The starting design was a nanobody (VHH) modelled against an ankyrin repeat domain-containing protein from Paracoccaceae. It lay across target helices and their adjoining loops, using all three CDRs and part of its framework. All structures and outcomes described here are computational predictions, and none has been tested in the laboratory.

Target sequence: MNAVVDGDDARVRRLLDDGAEPDDVDKAGWCALHFAAQECSEKMVKMLVKAGANLELREKYGNTPLWRAVSNYRGGAEVISTLLEVGANPDAENKSGVSPRDMANTIANYDTAKFFENY

Starting design: QVQLQESGGGLVQPGGSLRLSCAASGFFDDDSSVRWYRQAPGEEREFVAFIRGDGSRTNYADSVKGRFTISRDNGKNTLYLQMNSLKPEDTAVYFCVAFGLTDKPSWGQGTQVTVSS

Co-folded model of the target and the binder:
């Protein structure tokens, strides 16, 4: 998890190859995939997905990694698209009843809503 | 692009067993992974099981733990989902998804499983 926050791709790969659990969470319920999605790190997201990361883990506010990817979207489509294409639930509501799809429709510039059109 | 085809679905009584297959047109290499999902009419798609391409790691949804087993056929392009002790709530279309064979995930067409009570 710390390697994901630091953006250390090679360390993340070595830890996963050594059997590190991708689903370990911190005190706030954040797993590595939450952090990778929030950082918009396509490479890290792909590594974690291949390692079997649970796509639907919810941190303390009920947000999934896909929710974090939409909330922190900075351009480029690859993290949101990757998560949706491997089966992440676009309608997984957080504790306030807000799903990743809802977030995409409420973002002021609407850049992310189109990624959800086929899901 | 890898194409996937699920098979092995059908009608079964509660308590029965089925074995689903996910056949790929390419190879499942060590860096690939496969997830099974299911979707009942009017419901959201639900994760069922995961296997890493080398077979070193598996995960299951809590709803199927102890009843379903995902496995790989050595030397073949086929993965299996053995479903035991089936319940009516397992009724759904089952899909396999492969990731890591290319940069884009591949989905199968789905196979219907019906558990009638």
């Amino acid at each position: 998890m710390n390697a994901v926050v630091d953006g250390d791709d090679a360390r993340v790969r070595r830890l996963l190859d050594d059997g590190a659990e991708p689903d370990d969470v911190d005190k706030a319920g954040w797993c590595a995939l939450h952090f990778a999605a929030q950082e918009c790190s396509e490479k890290m997201v792909k590594m974690l997905v291949k390692a079997g990361a649970n796509l639907e883990l919810r941190e303390k506010y009920g947000n999934t990694p896909l929710w974090r990817a939409v909330s922190n979207y900075r351009g480029g489509a690859e993290v949101i698209s990757t998560l949706l294409e491997v089966g992440a639930n676009p309608d997984a509501e957080n504790k306030s009843g807000v799903s990743p799809r809802d977030m995409a429709n409420t973002i002021a510039n609407y850049d992310t809503a189109k990624f959800f059109e086929n899901y | 692009q890898v194409q996937l085809q699920e098979s092995g679905g059908g009608l079964v009584q509660p308590g029965g067993s089925l074995r689903l297959s996910c056949a790929a047109s390419g190879f499942f290499d060590d860096d690939s992974s496969v997830r099974w999902y299911r979707q009942a009419p009017g419901e959201e798609r639900e994760f069922v099981a995961f296997i890493r391409g080398d077979g070193s790691r598996t995960n299951y949804a809590d709803s199927v733990k102890g009843r379903f087993t995902i496995s790989r056929d050595n030397g073949k392009n086929t993965l299996y989902l053995q479903m035991n002790s089936l319940k009516p709530e397992d009724t759904a279309v089952y899909f396999c998804v492969a990731f890591g064979l290319t940069d884009k995930p591949s989905w199968g067409q789905g196979t219907q499983v019906t558990v009638s009570s």

Numbering is sequential along each chain, and residues are the binder's unless assigned to the target. In CDR3, Phe99 rested against target Lys46, Val49, Lys50, Thr82 and Val86, while Lys104 and Pro105 lay by target Glu85. Arg35, Tyr37, Arg57, Asn59 and Trp107 hydrogen-bonded to the target's backbone, and Phe50 covered target Ala51 and Gly52. Asp31, Arg52 and Arg57 formed salt bridges with target Arg13, Asp17 and Glu21, respectively. Each trial modified the working design, meaning the best obtained up to that point.

The first trial, R57K+F99I+D103F, was predicted to be harmless but brought no gain. Lys57 kept only the salt bridge to target Glu21, and the smaller Ile99 no longer reached target Lys46 or Thr82. Phe103 grazed target Lys46, and Lys104 gained a salt bridge to target Glu85, which may have offset the losses. The starting design was retained.

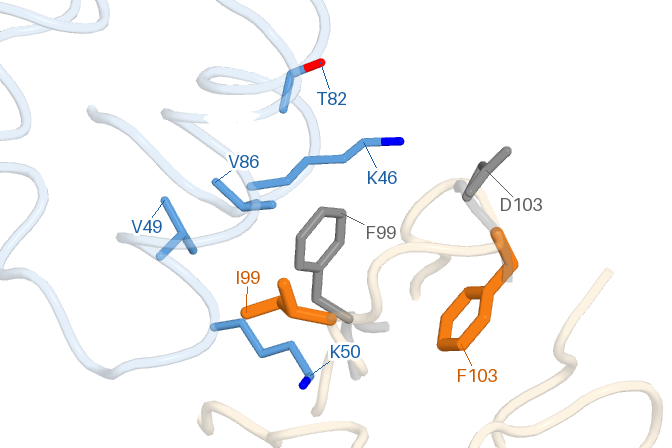
F99I and D103F near target Lys46, Val49, Lys50, Thr82 and Val86, with old side chains gray, new ones orange and target residues blue. In every panel, a dashed line is a polar contact in that particular model; the description keeps to bonds found in a majority of the models.

R57K+L101I was also predicted to be harmless, and was not adopted. Lys57 preserved arginine's positive charge, its salt bridge to target Glu21 and its bond to the target Ala51 backbone, though not its packing on target Pro22. Neither leucine nor isoleucine at 101 made a stable contact.

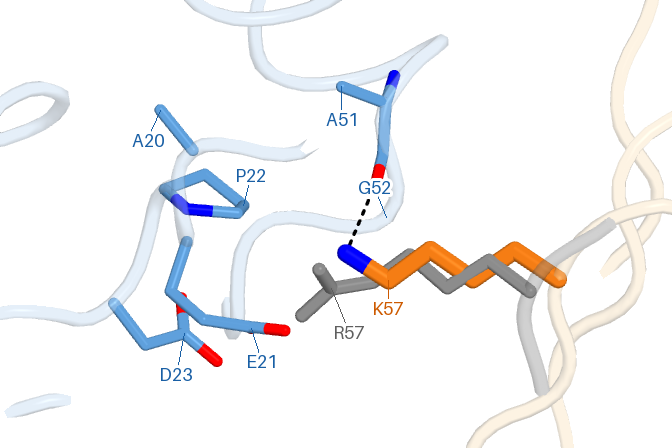
R57K beside target Glu21, Pro22 and Ala51.

With F28L+R57K, the predicted effect was neutral, and the working design stood. Position 28 stayed clear of the target, Lys57 held only the salt bridge to target Glu21, and Ser33 slipped off target Lys50 at no evident cost.

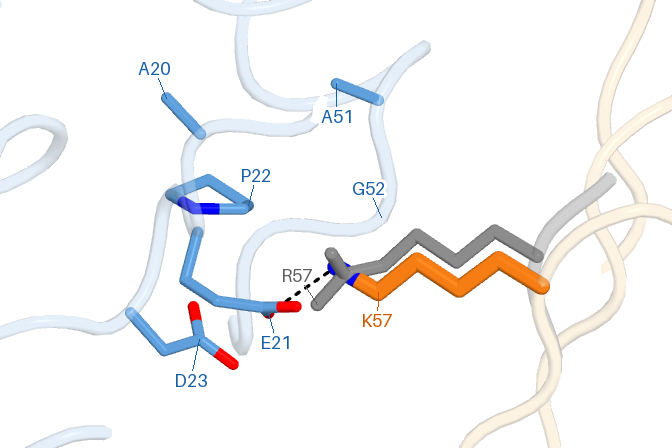
R57K with target residues Ala20 to Asp23, Ala51 and Gly52.

S33K+R57K+F99M was predicted to be very harmful and was discarded. No reliable binding pose emerged. Since R57K had been tolerated, the likelier causes were a positive Lys33 placed next to target Lys50, or a flexible methionine replacing the flat ring of Phe99.

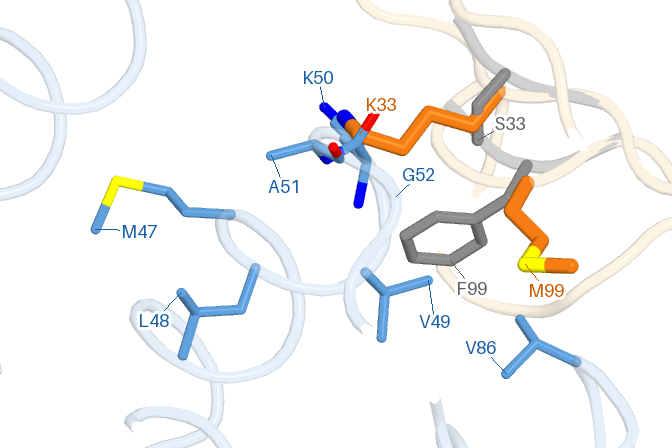
F99M and S33K laid onto the earlier design's pose, near target Val49, Lys50 and Val86.

R52N+K104R+P105A was predicted to be helpful and became the working design. Arg104 formed a salt bridge with target Glu85, where lysine had only packed. Ala105 kept proline's packing on target Glu85 and Val86 and added a backbone hydrogen bond to that glutamate, plausibly because alanine has the amide hydrogen that proline lacks. These gains appeared to outweigh the loss of the Arg52 salt bridge to target Asp17 and of Trp107's packing on target Glu85, although no substitution was tested alone.

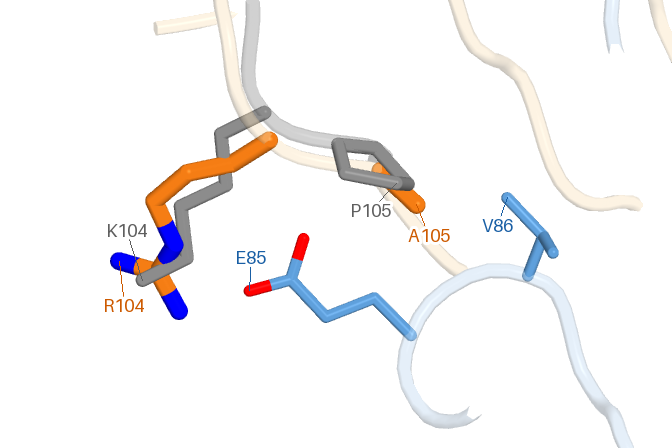
P105A and K104R beside target Glu85 and Val86.

The next trial, F99V+A105K, was predicted to be strongly harmful and was dropped. Val99 fell short of target Lys46 and Thr82. Lys105 left target Glu85 and Val86 and made a backbone hydrogen bond to target Tyr119, while Arg104 and Trp107 both lost their bonds to target Glu85. The long lysine may have dislodged this end of CDR3.

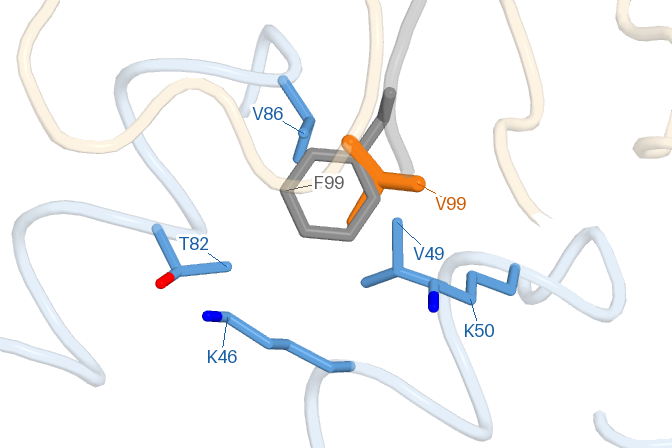
F99V among target Lys46, Val49, Lys50, Thr82 and Val86.

G100S+L101I was predicted to be helpful, and both substitutions were carried forward. Ile101 packed against target Lys46 and Lys50, whose long aliphatic stems can accommodate a hydrophobic neighbour. Ser100 gave up glycine's faint contact with target Lys50, and Ala105 lost its backbone hydrogen bond. Because Ile101 had made no stable contact in an earlier design, the serine or the previously adopted substitutions may have helped position the loop.

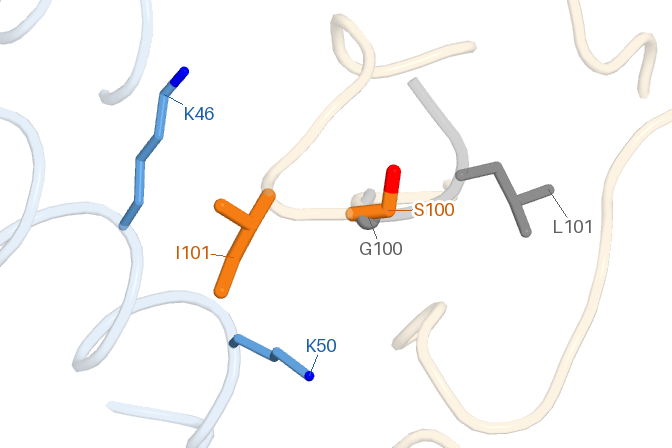
L101I and G100S near target Lys46 and Lys50, with the old binder laid onto the new pose.

For F99I+I101E, the predicted effect was harmful, so neither was kept. Ile99 touched only target Val49 and Val86. Glu101 stayed against target Lys50 and formed a salt bridge with target Arg13, but left target Lys46. Asp31, Arg35 and Arg57 also gained contacts, yet these apparently could not replace the packing lost along the target's lysines.

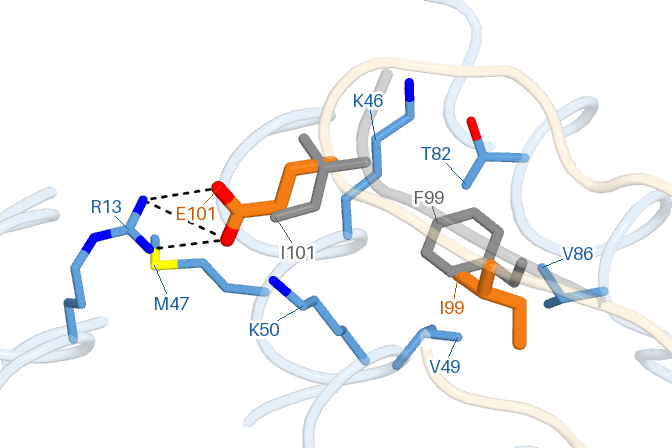
F99I and I101E near target Arg13, Lys46, Val49, Lys50 and Val86.

S32Y+R57K was predicted to be helpful and gave the new working design. By this stage Arg57 bonded only to the target Ala51 backbone; Lys57 kept that bond and restored the salt bridge to target Glu21. Position 32 had no stable target contact before or after. The restored charge pair could explain the gain, but earlier trials containing R57K had brought none, so an indirect effect of Tyr32 remained possible.

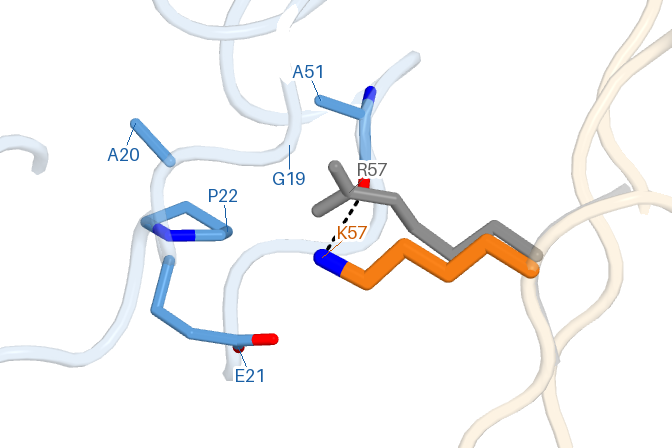
R57K near target Glu21, Pro22 and Ala51.

S33Q+R35K+F50D was predicted to be severely harmful and was rejected. The model could not place the binder with confidence. Arg35 had bonded to the backbone of target Val49 and Ala53, an arrangement that suits arginine's branched tip better than lysine's single amine. The variant also put a charge where Phe50 had covered target Lys50, Ala51 and Gly52, and enlarged Ser33.

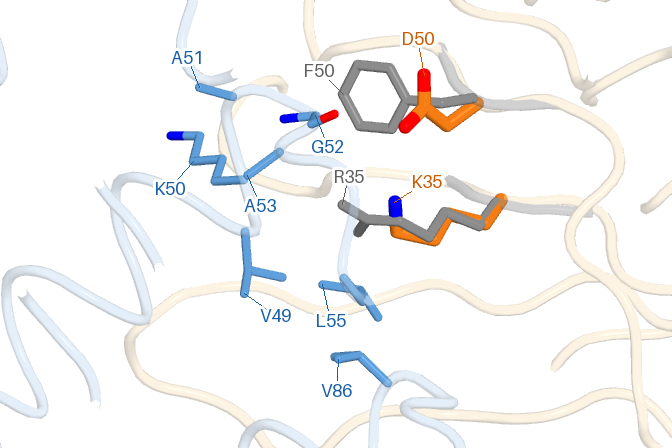
R35K and F50D laid onto the earlier design's pose, near target Val49 to Ala53.

F50K+N52Q+F99D, likewise predicted to be very harmful, was set aside. Its pose was uncertain. Asn52 had no stable contact to lose, so the probable cause was the exchange of both packing phenylalanines for charged residues, which are costly to shield from water.

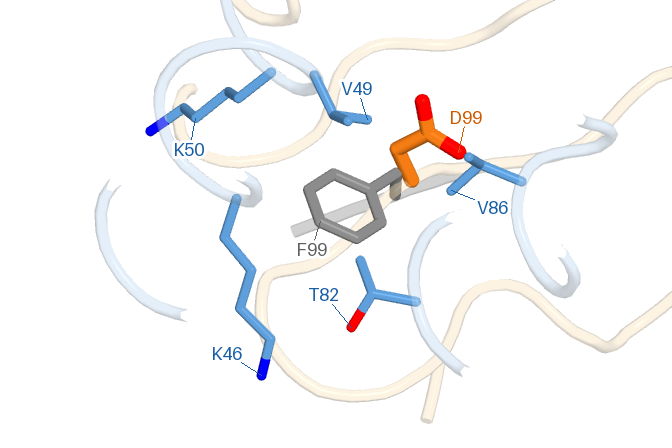
F99D laid onto the earlier design's pose, among target Lys46, Val49, Lys50, Thr82 and Val86.

The combination R35L+I101T was predicted to be highly harmful and was not kept. It yielded no dependable pose. Leucine's side chain cannot supply the hydrogen bonds of Arg35. Threonine offered less hydrophobic surface than Ile101, which by then packed on target Lys46, Met47 and Lys50 and made a backbone hydrogen bond to the first of these. Either change could have been responsible.

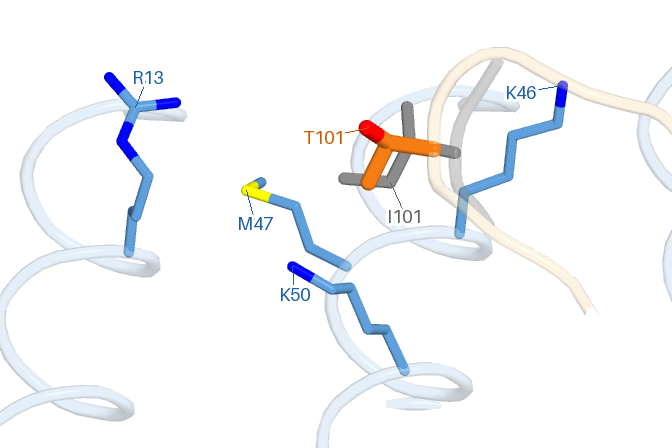
I101T near target Arg13, Lys46, Met47 and Lys50.

Prediction marked S33G+F50R as very harmful, leaving the working design unchanged. The binder again lacked a well-defined pose. Glycine removed the side chain that had rested on target Lys50, and arginine brought a positive charge near that same lysine in place of the Phe50 ring, which may have been the larger penalty.

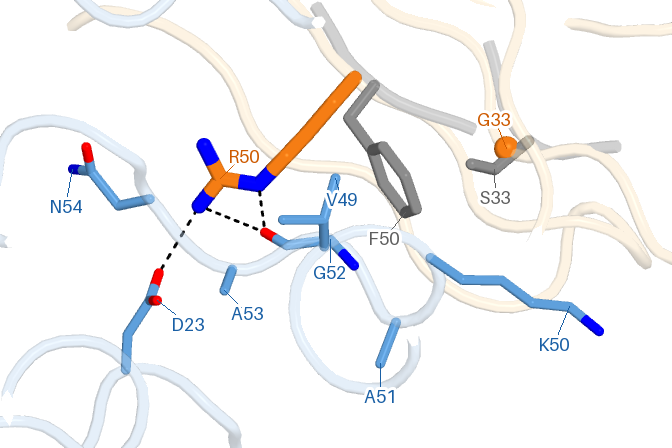
F50R and S33G near target Val49 to Asn54.

N59T+F99G was predicted to be strongly harmful and was discarded. Thr59 did not reproduce the asparagine's hydrogen bond to the target Gly52 backbone, Gly99 retained none of the phenylalanine's contacts, and Ser33 came away from target Lys50. Removing the ring probably left a gap in the middle of the interface.

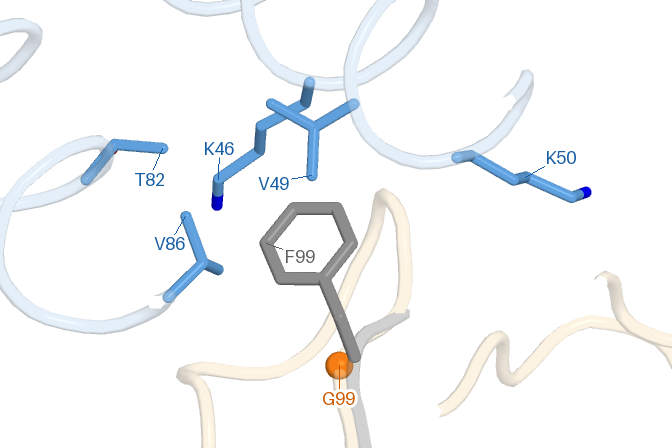
F99G facing target Lys46, Val49, Lys50, Thr82 and Val86.

I101K+R104W was predicted to be very harmful and was not adopted. Trp104 packed broadly on target Lys46, Val49, Thr82, Glu85 and Val86 and bonded to the target Thr82 backbone, but the salt bridge to target Glu85 was gone. Phe99 lost target Lys46 and Thr82, suggesting that the tryptophan competed for its space. Lys101 only brushed target Lys50, perhaps repelled by like charge. New contacts from Asp31, Ser33 and Trp107 did not rescue the variant.

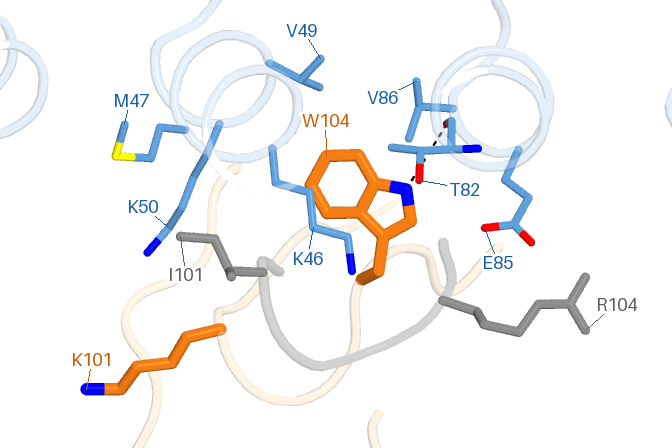
R104W and I101K near target Lys46, Val49, Lys50, Thr82, Glu85 and Val86.

V97K+I101E+A105N was dropped after being predicted to be severely harmful. No trustworthy pose was found. Val97 had lightly touched target Glu85 and Val86, and Ala105 had packed on both, so larger polar residues may have crowded that surface. The hydrophobic side chain of Ile101 was lost as well.

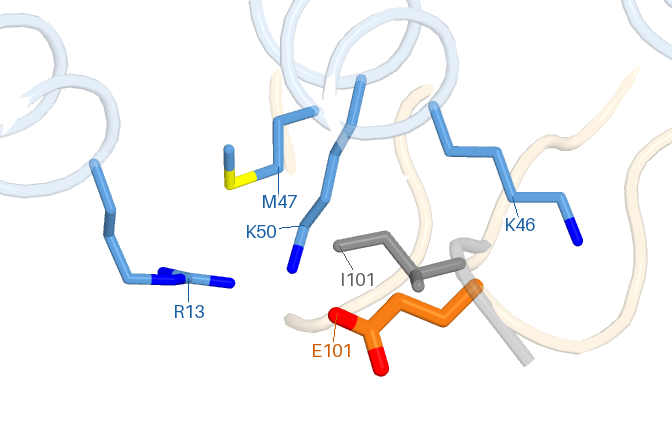
I101E laid onto the earlier design's pose, near target Arg13, Lys46, Met47 and Lys50.

S33N+R35K+F50L was predicted to be highly harmful and was rejected. Although each substitution was fairly conservative, the pose became unreliable. Keeping a positive charge at 35 and a hydrophobic residue at 50 was not enough in this combination, suggesting that side-chain shape mattered along target Val49 to Ala53.

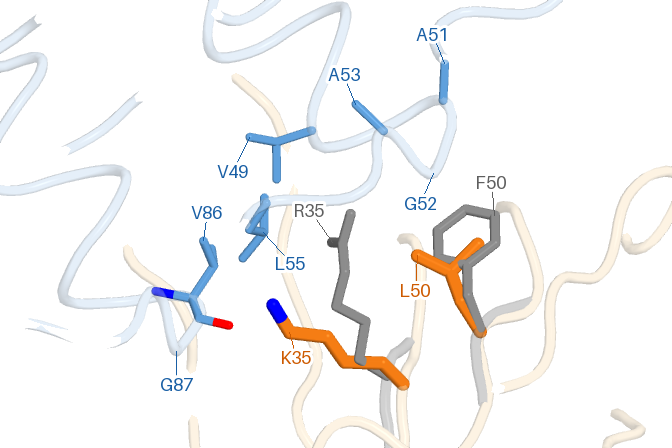
R35K and F50L laid onto the earlier design's pose, near target Val49, Ala51, Gly52 and Ala53.

For F50T+V97A, the prediction was again very harmful, and the working design stood. No convincing pose remained. Val97 had been only a marginal contact, so losing the Phe50 ring over target Lys50, Ala51 and Gly52 was the more direct explanation, though alanine at 97 could also have altered the binder's own packing.

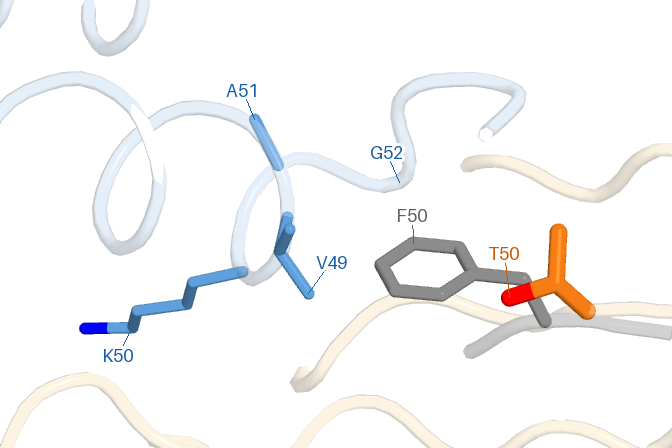
F50T beside target Val49, Lys50, Ala51 and Gly52.

The best design overall carried S32Y+R52N+R57K+G100S+L101I+K104R+P105A. It was predicted to be a large improvement on the start, with a confidently modelled interface in which Asp31 now paired with target Lys50.

Final design: QVQLQESGGGLVQPGGSLRLSCAASGFFDDDYSVRWYRQAPGEEREFVAFINGDGSKTNYADSVKGRFTISRDNGKNTLYLQMNSLKPEDTAVYFCVAFSITDRASWGQGTQVTVSS

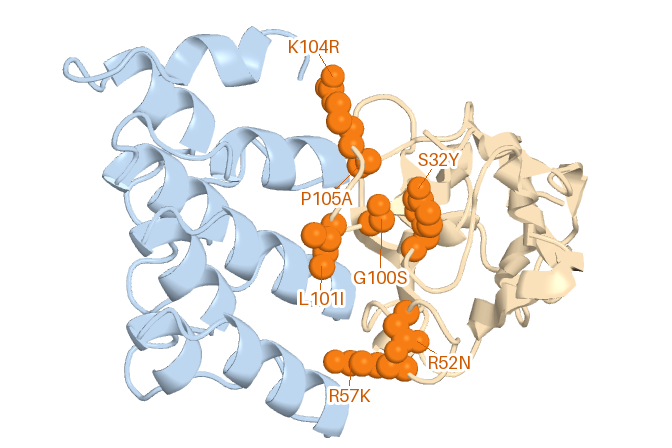
The whole final complex, with the target pale blue, the binder pale orange and side chains that differ from the start as orange spheres.

For this target, the predictions favored hydrophobic cover of the surface formed by target Lys46, Met47, Val49, Lys50, Thr82 and Val86, supplied by Phe99 and Ile101, with Phe50 over target Ala51 and Gly52. They favored Arg35 and Asn59 as hydrogen-bond donors to the target's backbone, supported by framework Tyr37 and Trp107. Positive charge was favored opposite the target's glutamates, with Lys57 at target Glu21 and Arg104 at target Glu85, alongside small residues at 33 and 105.

The predictions argued against charged or small residues at 50 and 99, charge at 101, tryptophan at 104 and long side chains at 105. Every variant that replaced Ser33, Arg35 or Phe50 fared much worse, whereas isoleucine at 99 was tolerated in one combination. Because substitutions were always made together, these preferences for individual positions remain inferences.